# Side-chain swaps in an antibody Fv against cystatin-B

Target, cystatin-B from Cyprinoidei: MPGGFTSVRPVTPEVTNICLKVKSDIEEKAGTNFEVYTPLSFASQVVQGTNYRVKVNVGGDACVHAMIFEALPVYGGKLTVTRVQYPKSLCDPLIRF

Starting Fv, with heavy and light chains each numbered sequentially: VH: QVQLVQSGAEVKKPGSSVKVSCKASGGSVSDFVVSWVRQAPGQGLEWMGWILLIVDTTNYAQKFQGRVIITADESSNTAYMELNSLKSEDTAVYYCAKVGVDYEESSKSDAIQWLDIWGQGTMVTVSS VL: DIVLTQTPLSLPVSLGDQASISCRSSQSLLLSNGNNSLHWYLQKPGQSPKLLIYKASTRASGVPDRFSGSGSGTDFTLKISRVEAEDLGVYFCSQWLGSTPVTFGAGTKLELK

All structures and binding outcomes here come from computational prediction, and none has been measured.

## 1. Heavy positions 101 and 113

The first design makes two swaps in CDR-H3, V to R at heavy position 101 and Q to I at heavy position 113. Predicted affinity increases greatly, and this design becomes the current lead.

Heavy R101 keeps valine's packing against target Q48 and L72 and adds a hydrogen bond to the backbone of target V47. Heavy I113 gives up a hydrogen bond to target Y75 but packs against both V74 and Y75. Nearby, heavy Y103 shifts from target G49 and L72 toward M1, P2 and V47. A long donor for exposed backbone and a nonpolar side chain for a hydrophobic loop are both plausible gains, though their shares cannot be separated.

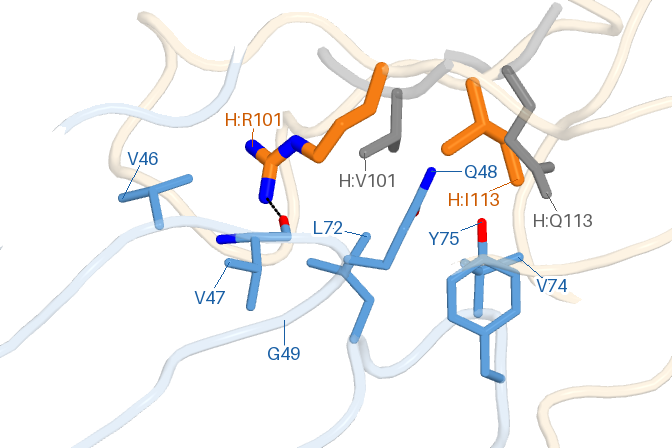
Heavy V to R at 101 and Q to I at 113 near target V47, Q48, V74 and Y75, with old side chains gray, new ones orange and target residues blue. In every panel, a dashed line is a polar contact in that particular model; the description keeps to bonds found in a majority of the models.

## 2. Heavy positions 54 and 99

The heavy chain takes I to L at position 54 in CDR-H2 and V to Y at position 99 in CDR-H3. The pair is predicted to be beneficial and is carried forward in the current lead.

Heavy L54 meets target F69 and T82, as isoleucine does. Heavy Y99 retains the backbone hydrogen bond to target Q48 and adds packing against Y75. Light W96 now reaches target V74 and Y75, while heavy I113 loses V74. Fuller aromatic enclosure of target Y75 may explain the gain.

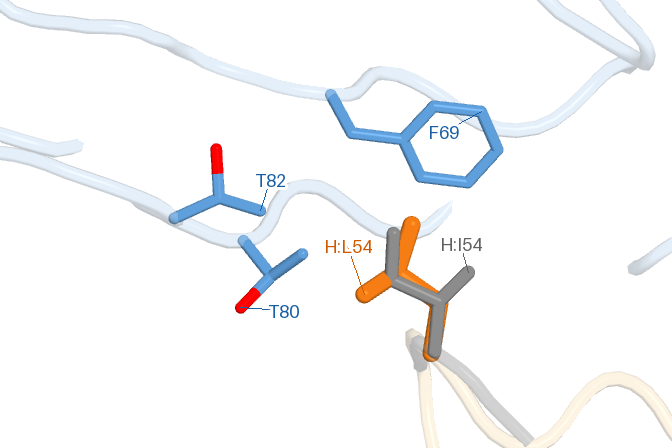
Heavy I to L at 54, beside target F69, T80 and T82.

## 3. Heavy positions 55 and 108

This design combines V to K at heavy position 55 (CDR-H2) with K to G at heavy position 108 (CDR-H3). It is predicted to be severely damaging, and the current lead stands.

No reliable binding arrangement emerges. In the lead, heavy V55 rests against target F69, K78 and T80, where lysine could meet a like charge. Heavy K108 forms salt bridges with target E14 and E70 and lies against L72 and P73, none of which glycine can reproduce.

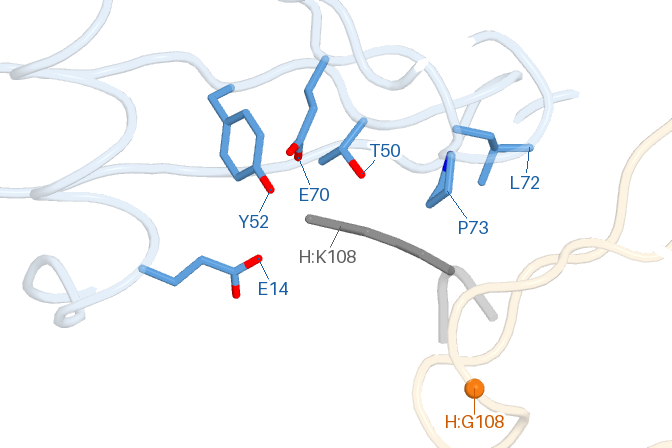
Heavy K to G at 108, overlaid on the lead's pose near target E14, E70, L72 and P73.

## 4. Heavy positions 101 and 106

Within CDR-H3, the swaps are R to Y at heavy position 101 and S to T at heavy position 106. The modelled interface deteriorates sharply, so neither is kept.

Heavy Y101 packs against target V47 and Q48 but lacks arginine's backbone hydrogen bond. Heavy Y103 forms hydrogen bonds to the target V47 and G49 backbone instead, and leaves M1 and P2. Heavy position 106 goes from grazing target V46 to no consistent contact, which makes position 101 the likelier cause.

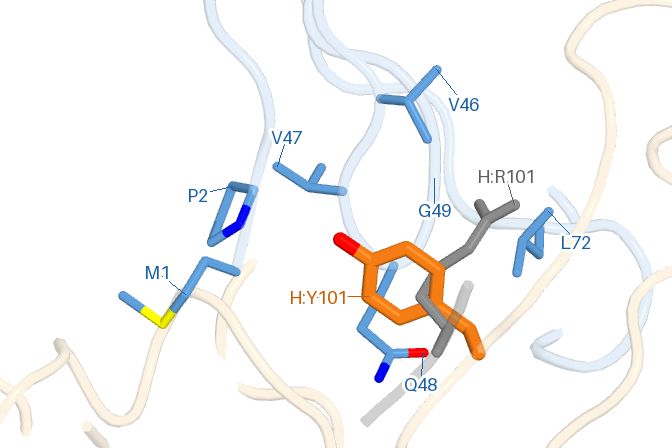
Heavy R to Y at 101, with target M1, P2, V47, Q48 and G49.

## 5. Heavy positions 101 and 108

Next come R to M at heavy position 101 and K to N at heavy position 108. Together they are predicted to destabilize the complex strongly, and the lead is unchanged.

The Fv cannot be placed with confidence. Methionine is long and flexible but has no side-chain donor for the target V47 backbone, while the short, neutral asparagine cannot form salt bridges with target E14 and E70. Either loss could matter.

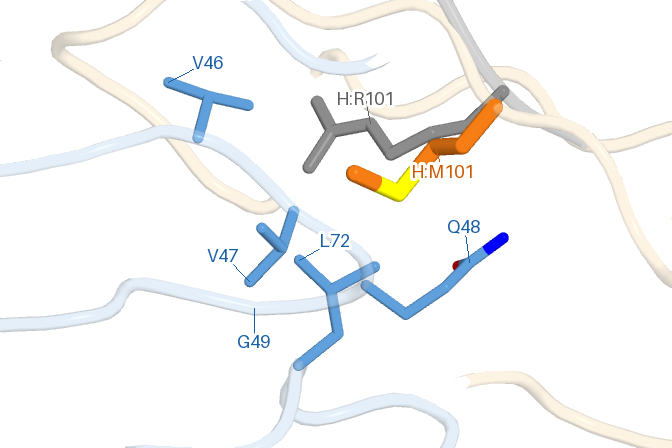
Heavy R to M at 101, superimposed on the lead's pose beside target V47 and Q48.

## 6. Heavy positions 52 and 108

The heavy chain receives L to V at position 52 in CDR-H2 and K to E at position 108. Predicted affinity decreases steeply, and the design is set aside.

The model gives no dependable pose. Heavy L52 touches both target F69 and Y75 in the lead, a span that may be too great for valine. Glutamate at heavy 108 would face target E14 and E70, probably turning attraction into repulsion.

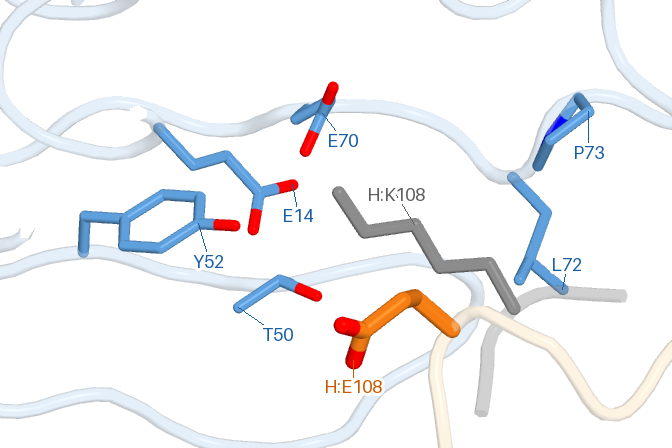
Heavy K to E at 108, laid onto the lead's pose near target E14 and E70.

## 7. Heavy position 113 and light position 96

Here I to H at heavy position 113 accompanies W to L at light position 96 in CDR-L3. The combination is predicted to be highly deleterious and is not retained.

Both original residues pack against target Y75, and light W96 also covers V74. Histidine is more polar than isoleucine, and leucine offers less surface than tryptophan, so both may loosen the enclosure of this loop. The resulting pose is too uncertain to confirm that.

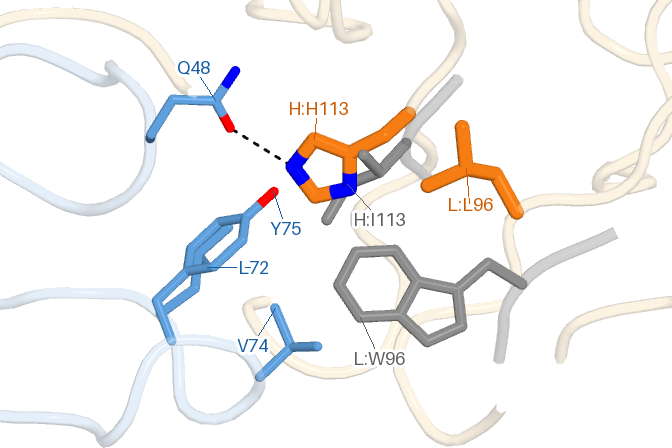
Heavy I to H at 113 and light W to L at 96, around target V74 and Y75.

## 8. Heavy position 106 and light position 30

This design pairs S to T at heavy position 106 with L to V at light position 30 in CDR-L1. The modelled interface improves, and both swaps enter the current lead.

The contacts do not explain the gain. Heavy T106 only brushes target V46, like serine, and light position 30 has no lasting target contact in either form. Threonine's presence here further suggests that heavy Y101 is responsible for the decline in design 4.

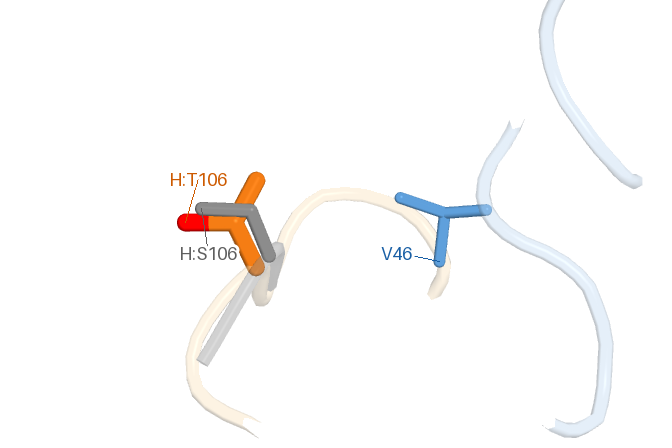
Heavy S to T at 106, next to target V46.

## 9. Heavy position 55 and light position 98

The swaps are V to P at heavy position 55 and G to Q at light position 98 in CDR-L3. They are predicted to be very damaging, leaving the lead in place.

Heavy P55 still meets target F69, K78 and T80, and light Q98 packs on V74, which glycine hardly reaches. However, heavy L54 loses target F69 and T80, and heavy T57 loses its hydrogen bond to K78. Proline's constrained backbone may distort CDR-H2, although a cost from replacing the flexible glycine is also possible.

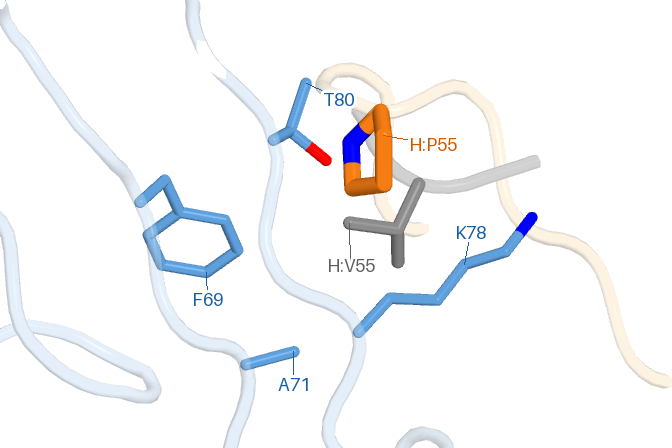
Heavy V to P at 55, against target F69, K78 and T80.

## 10. Heavy positions 55 and 103

V to K at heavy position 55 is now joined by Y to S at heavy position 103 in CDR-H3. Predicted affinity decreases greatly, and both swaps are dropped.

Heavy K55 keeps only target T80, and the bond from heavy T57 to target K78 disappears, consistent with repulsion between the lysines. Heavy Y103 covers target M1, P2, V46 and V47, whereas the small, polar serine merely skims P2, G3 and V46.

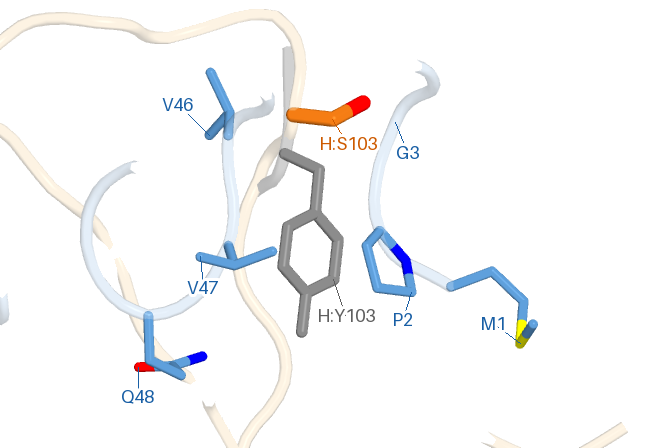
Heavy Y to S at 103, near target M1, P2, V46 and V47.

## 11. Heavy positions 54 and 101

This design returns L to I at heavy position 54 and repeats R to Y at heavy position 101. It is predicted to destabilize the complex markedly, so the lead holds.

Heavy I54 lacks leucine's contact with target T80. As in design 4, heavy Y101 makes no hydrogen bond to target V47, and heavy Y103 abandons M1 and P2 for the V47 and G49 backbone. The same shift with a different partner swap suggests that heavy R101 helps position Y103.

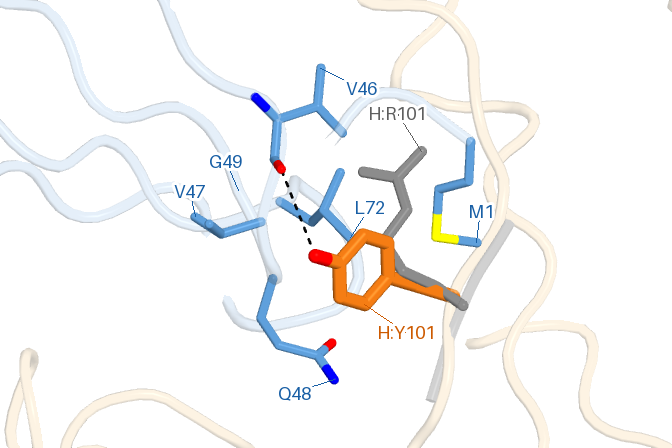
Heavy R to Y at 101, among target M1, V46, V47, Q48 and G49.

## 12. Heavy position 103 and light position 96

Y to L at heavy position 103 is tested with W to M at light position 96. The modelled interface deteriorates substantially, and the lead is retained.

Heavy L103 holds target P2 and V46 but loses M1 and V47. Light M96 has no persistent contact where tryptophan covers target V74 and Y75. Both replacements are hydrophobic, so the size and flat shape of the rings probably matter.

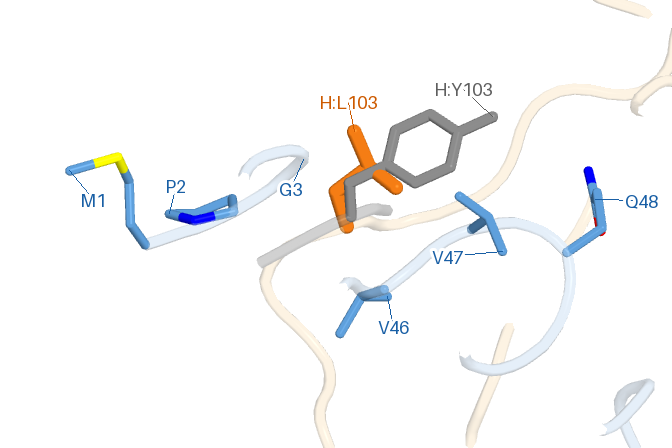
Heavy Y to L at 103, with target M1, P2, V46 and V47.

## 13. Heavy positions 101 and 103

CDR-H3 takes R to L at heavy position 101 and Y to H at heavy position 103. These swaps are predicted to be strongly deleterious and go no further.

Heavy L101 touches target V47 but loses both the hydrogen bond and the packing on Q48. Heavy H103 scarcely reaches target V46, suggesting that a smaller, more polar ring is a poor substitute on this nonpolar patch.

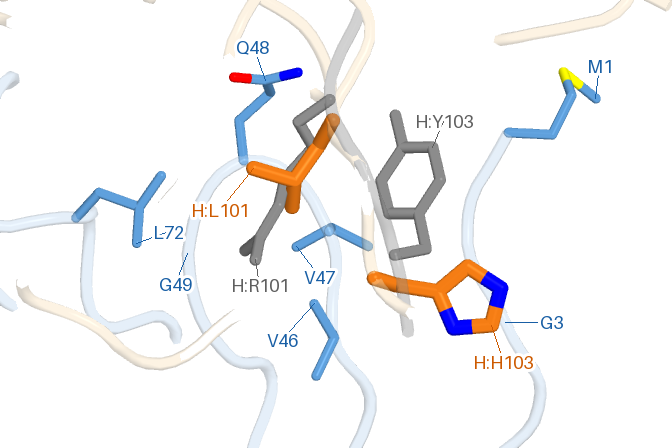
Heavy R to L at 101 and Y to H at 103, near target M1, V46, V47 and Q48.

## 14. Heavy positions 101 and 113

The swaps are R to A at heavy position 101 and I to A at heavy position 113. Predicted affinity decreases sharply, and the lead stays.

No trustworthy complex is modelled. A methyl group cannot replace arginine's hydrogen bond to target V47 and would offer Y75 much less surface than isoleucine, so two parts of the interface probably weaken at once.

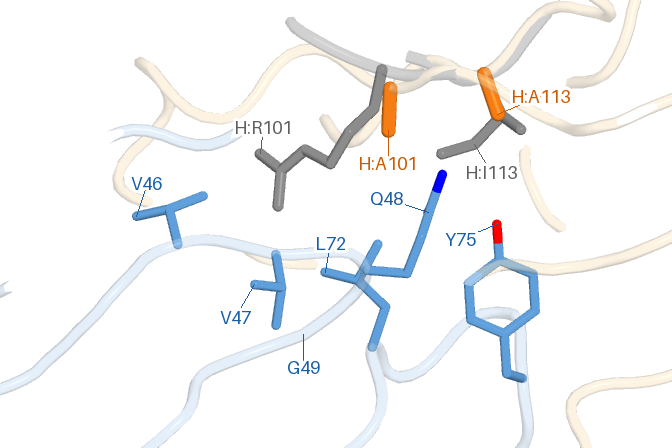
Heavy R to A at 101 and I to A at 113, placed on the lead's pose near target V47, Q48 and Y75.

## 15. Heavy positions 103 and 108

Y to L at heavy position 103 is combined with K to H at heavy position 108. The design is predicted to be damaging and does not replace the lead.

Heavy L103 again misses target M1 and V47. Heavy H108 forms no salt bridges, but packs against target G49, E70, L72 and P73 and hydrogen-bonds to T50. This partial compensation may explain why the decline is milder than in the other designs that replace heavy K108.

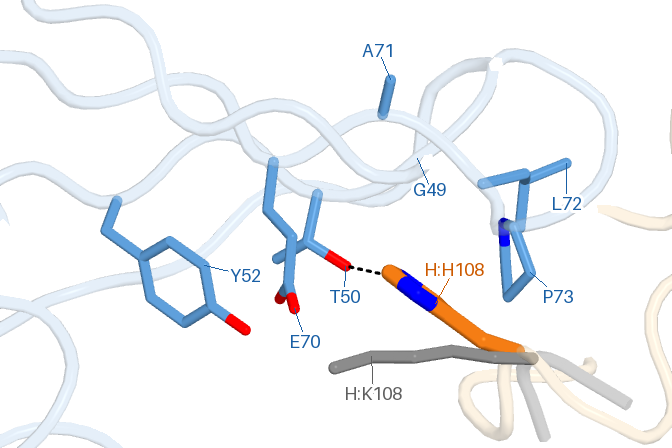
Heavy K to H at 108, among target G49, T50, E70, L72 and P73.

## 16. Heavy position 103 and light position 97

This design carries Y to V at heavy position 103 and L to W at light position 97 in CDR-L3. The modelled interface deteriorates greatly, and neither swap is adopted.

Heavy V103 contacts target P2, G3 and V46 but, like leucine, falls short of M1 and V47. Light W97 loses even leucine's faint contact with target V74, so its extra bulk appears to add no binding surface.

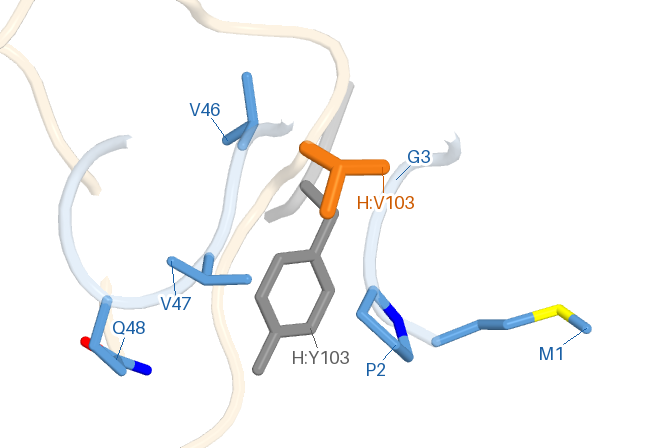
Heavy Y to V at 103, beside target P2, G3 and V46.

## 17. Heavy positions 99 and 103

The heavy chain takes Y to K at position 99 and Y to D at position 103. The pair is predicted to destabilize the complex severely, and the lead remains.

The binding mode is unresolved. Lysine removes the ring that packs on target Y75, and aspartate would bring a charge to the nonpolar side chains of target M1, P2, V46 and V47. Burying either charge is likely to be costly.

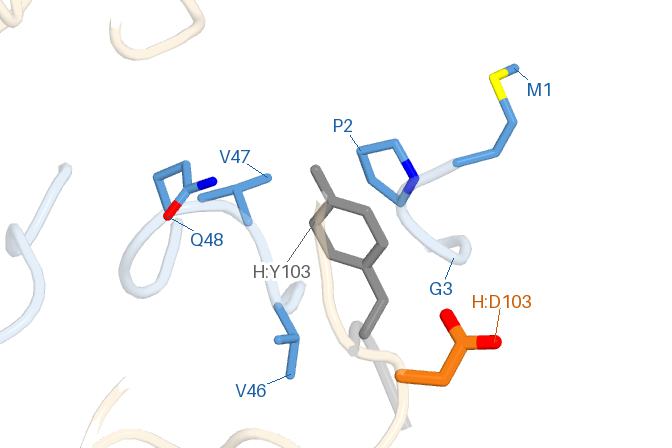
Heavy Y to D at 103, overlaid on the lead's pose near target M1, P2, V46 and V47.

## Final design and target preferences

Design 8 is the best overall, with a confidently modelled interface and a predicted affinity far above the start. It carries the swaps from designs 1, 2 and 8: heavy L54, Y99, R101, T106 and I113, and light V30.

Final Fv: VH: QVQLVQSGAEVKKPGSSVKVSCKASGGSVSDFVVSWVRQAPGQGLEWMGWILLLVDTTNYAQKFQGRVIITADESSNTAYMELNSLKSEDTAVYYCAKYGRDYEETSKSDAIIWLDIWGQGTMVTVSS VL: DIVLTQTPLSLPVSLGDQASISCRSSQSLVLSNGNNSLHWYLQKPGQSPKLLIYKASTRASGVPDRFSGSGSGTDFTLKISRVEAEDLGVYFCSQWLGSTPVTFGAGTKLELK

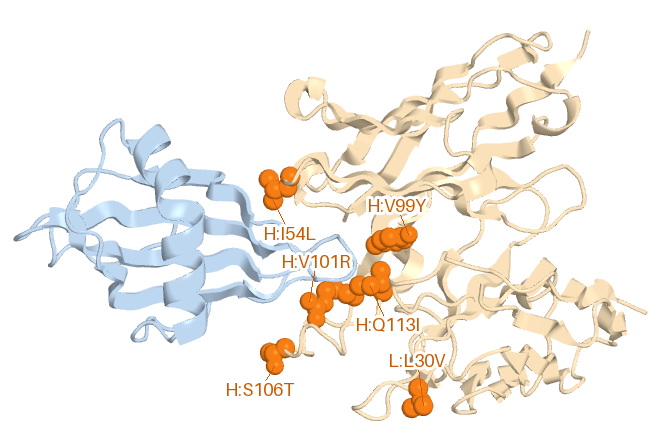
The whole final complex, with the target pale blue, the binder pale orange and side chains that differ from the start as orange spheres.

Because every design changes two residues, preferences at single positions remain inferences. The predictions favor enclosing target Y75 with aromatic and aliphatic side chains: heavy V33, W50, L52, Y99 and I113, and light W96. Around target F69 and T80, they favor the nonpolar heavy L54 and V55, with heavy T57 bonding to target K78.

In CDR-H3, they favor arginine at heavy 101 as a donor to the target V47 backbone, tyrosine at heavy 103 to span target M1, P2, V46 and V47, and lysine at heavy 108 to pair with target E14 and E70. They argue against replacing R101 or K108 in the heavy chain, lysine or proline at heavy 55, and smaller or charged side chains in place of heavy Y99, heavy Y103 or light W96.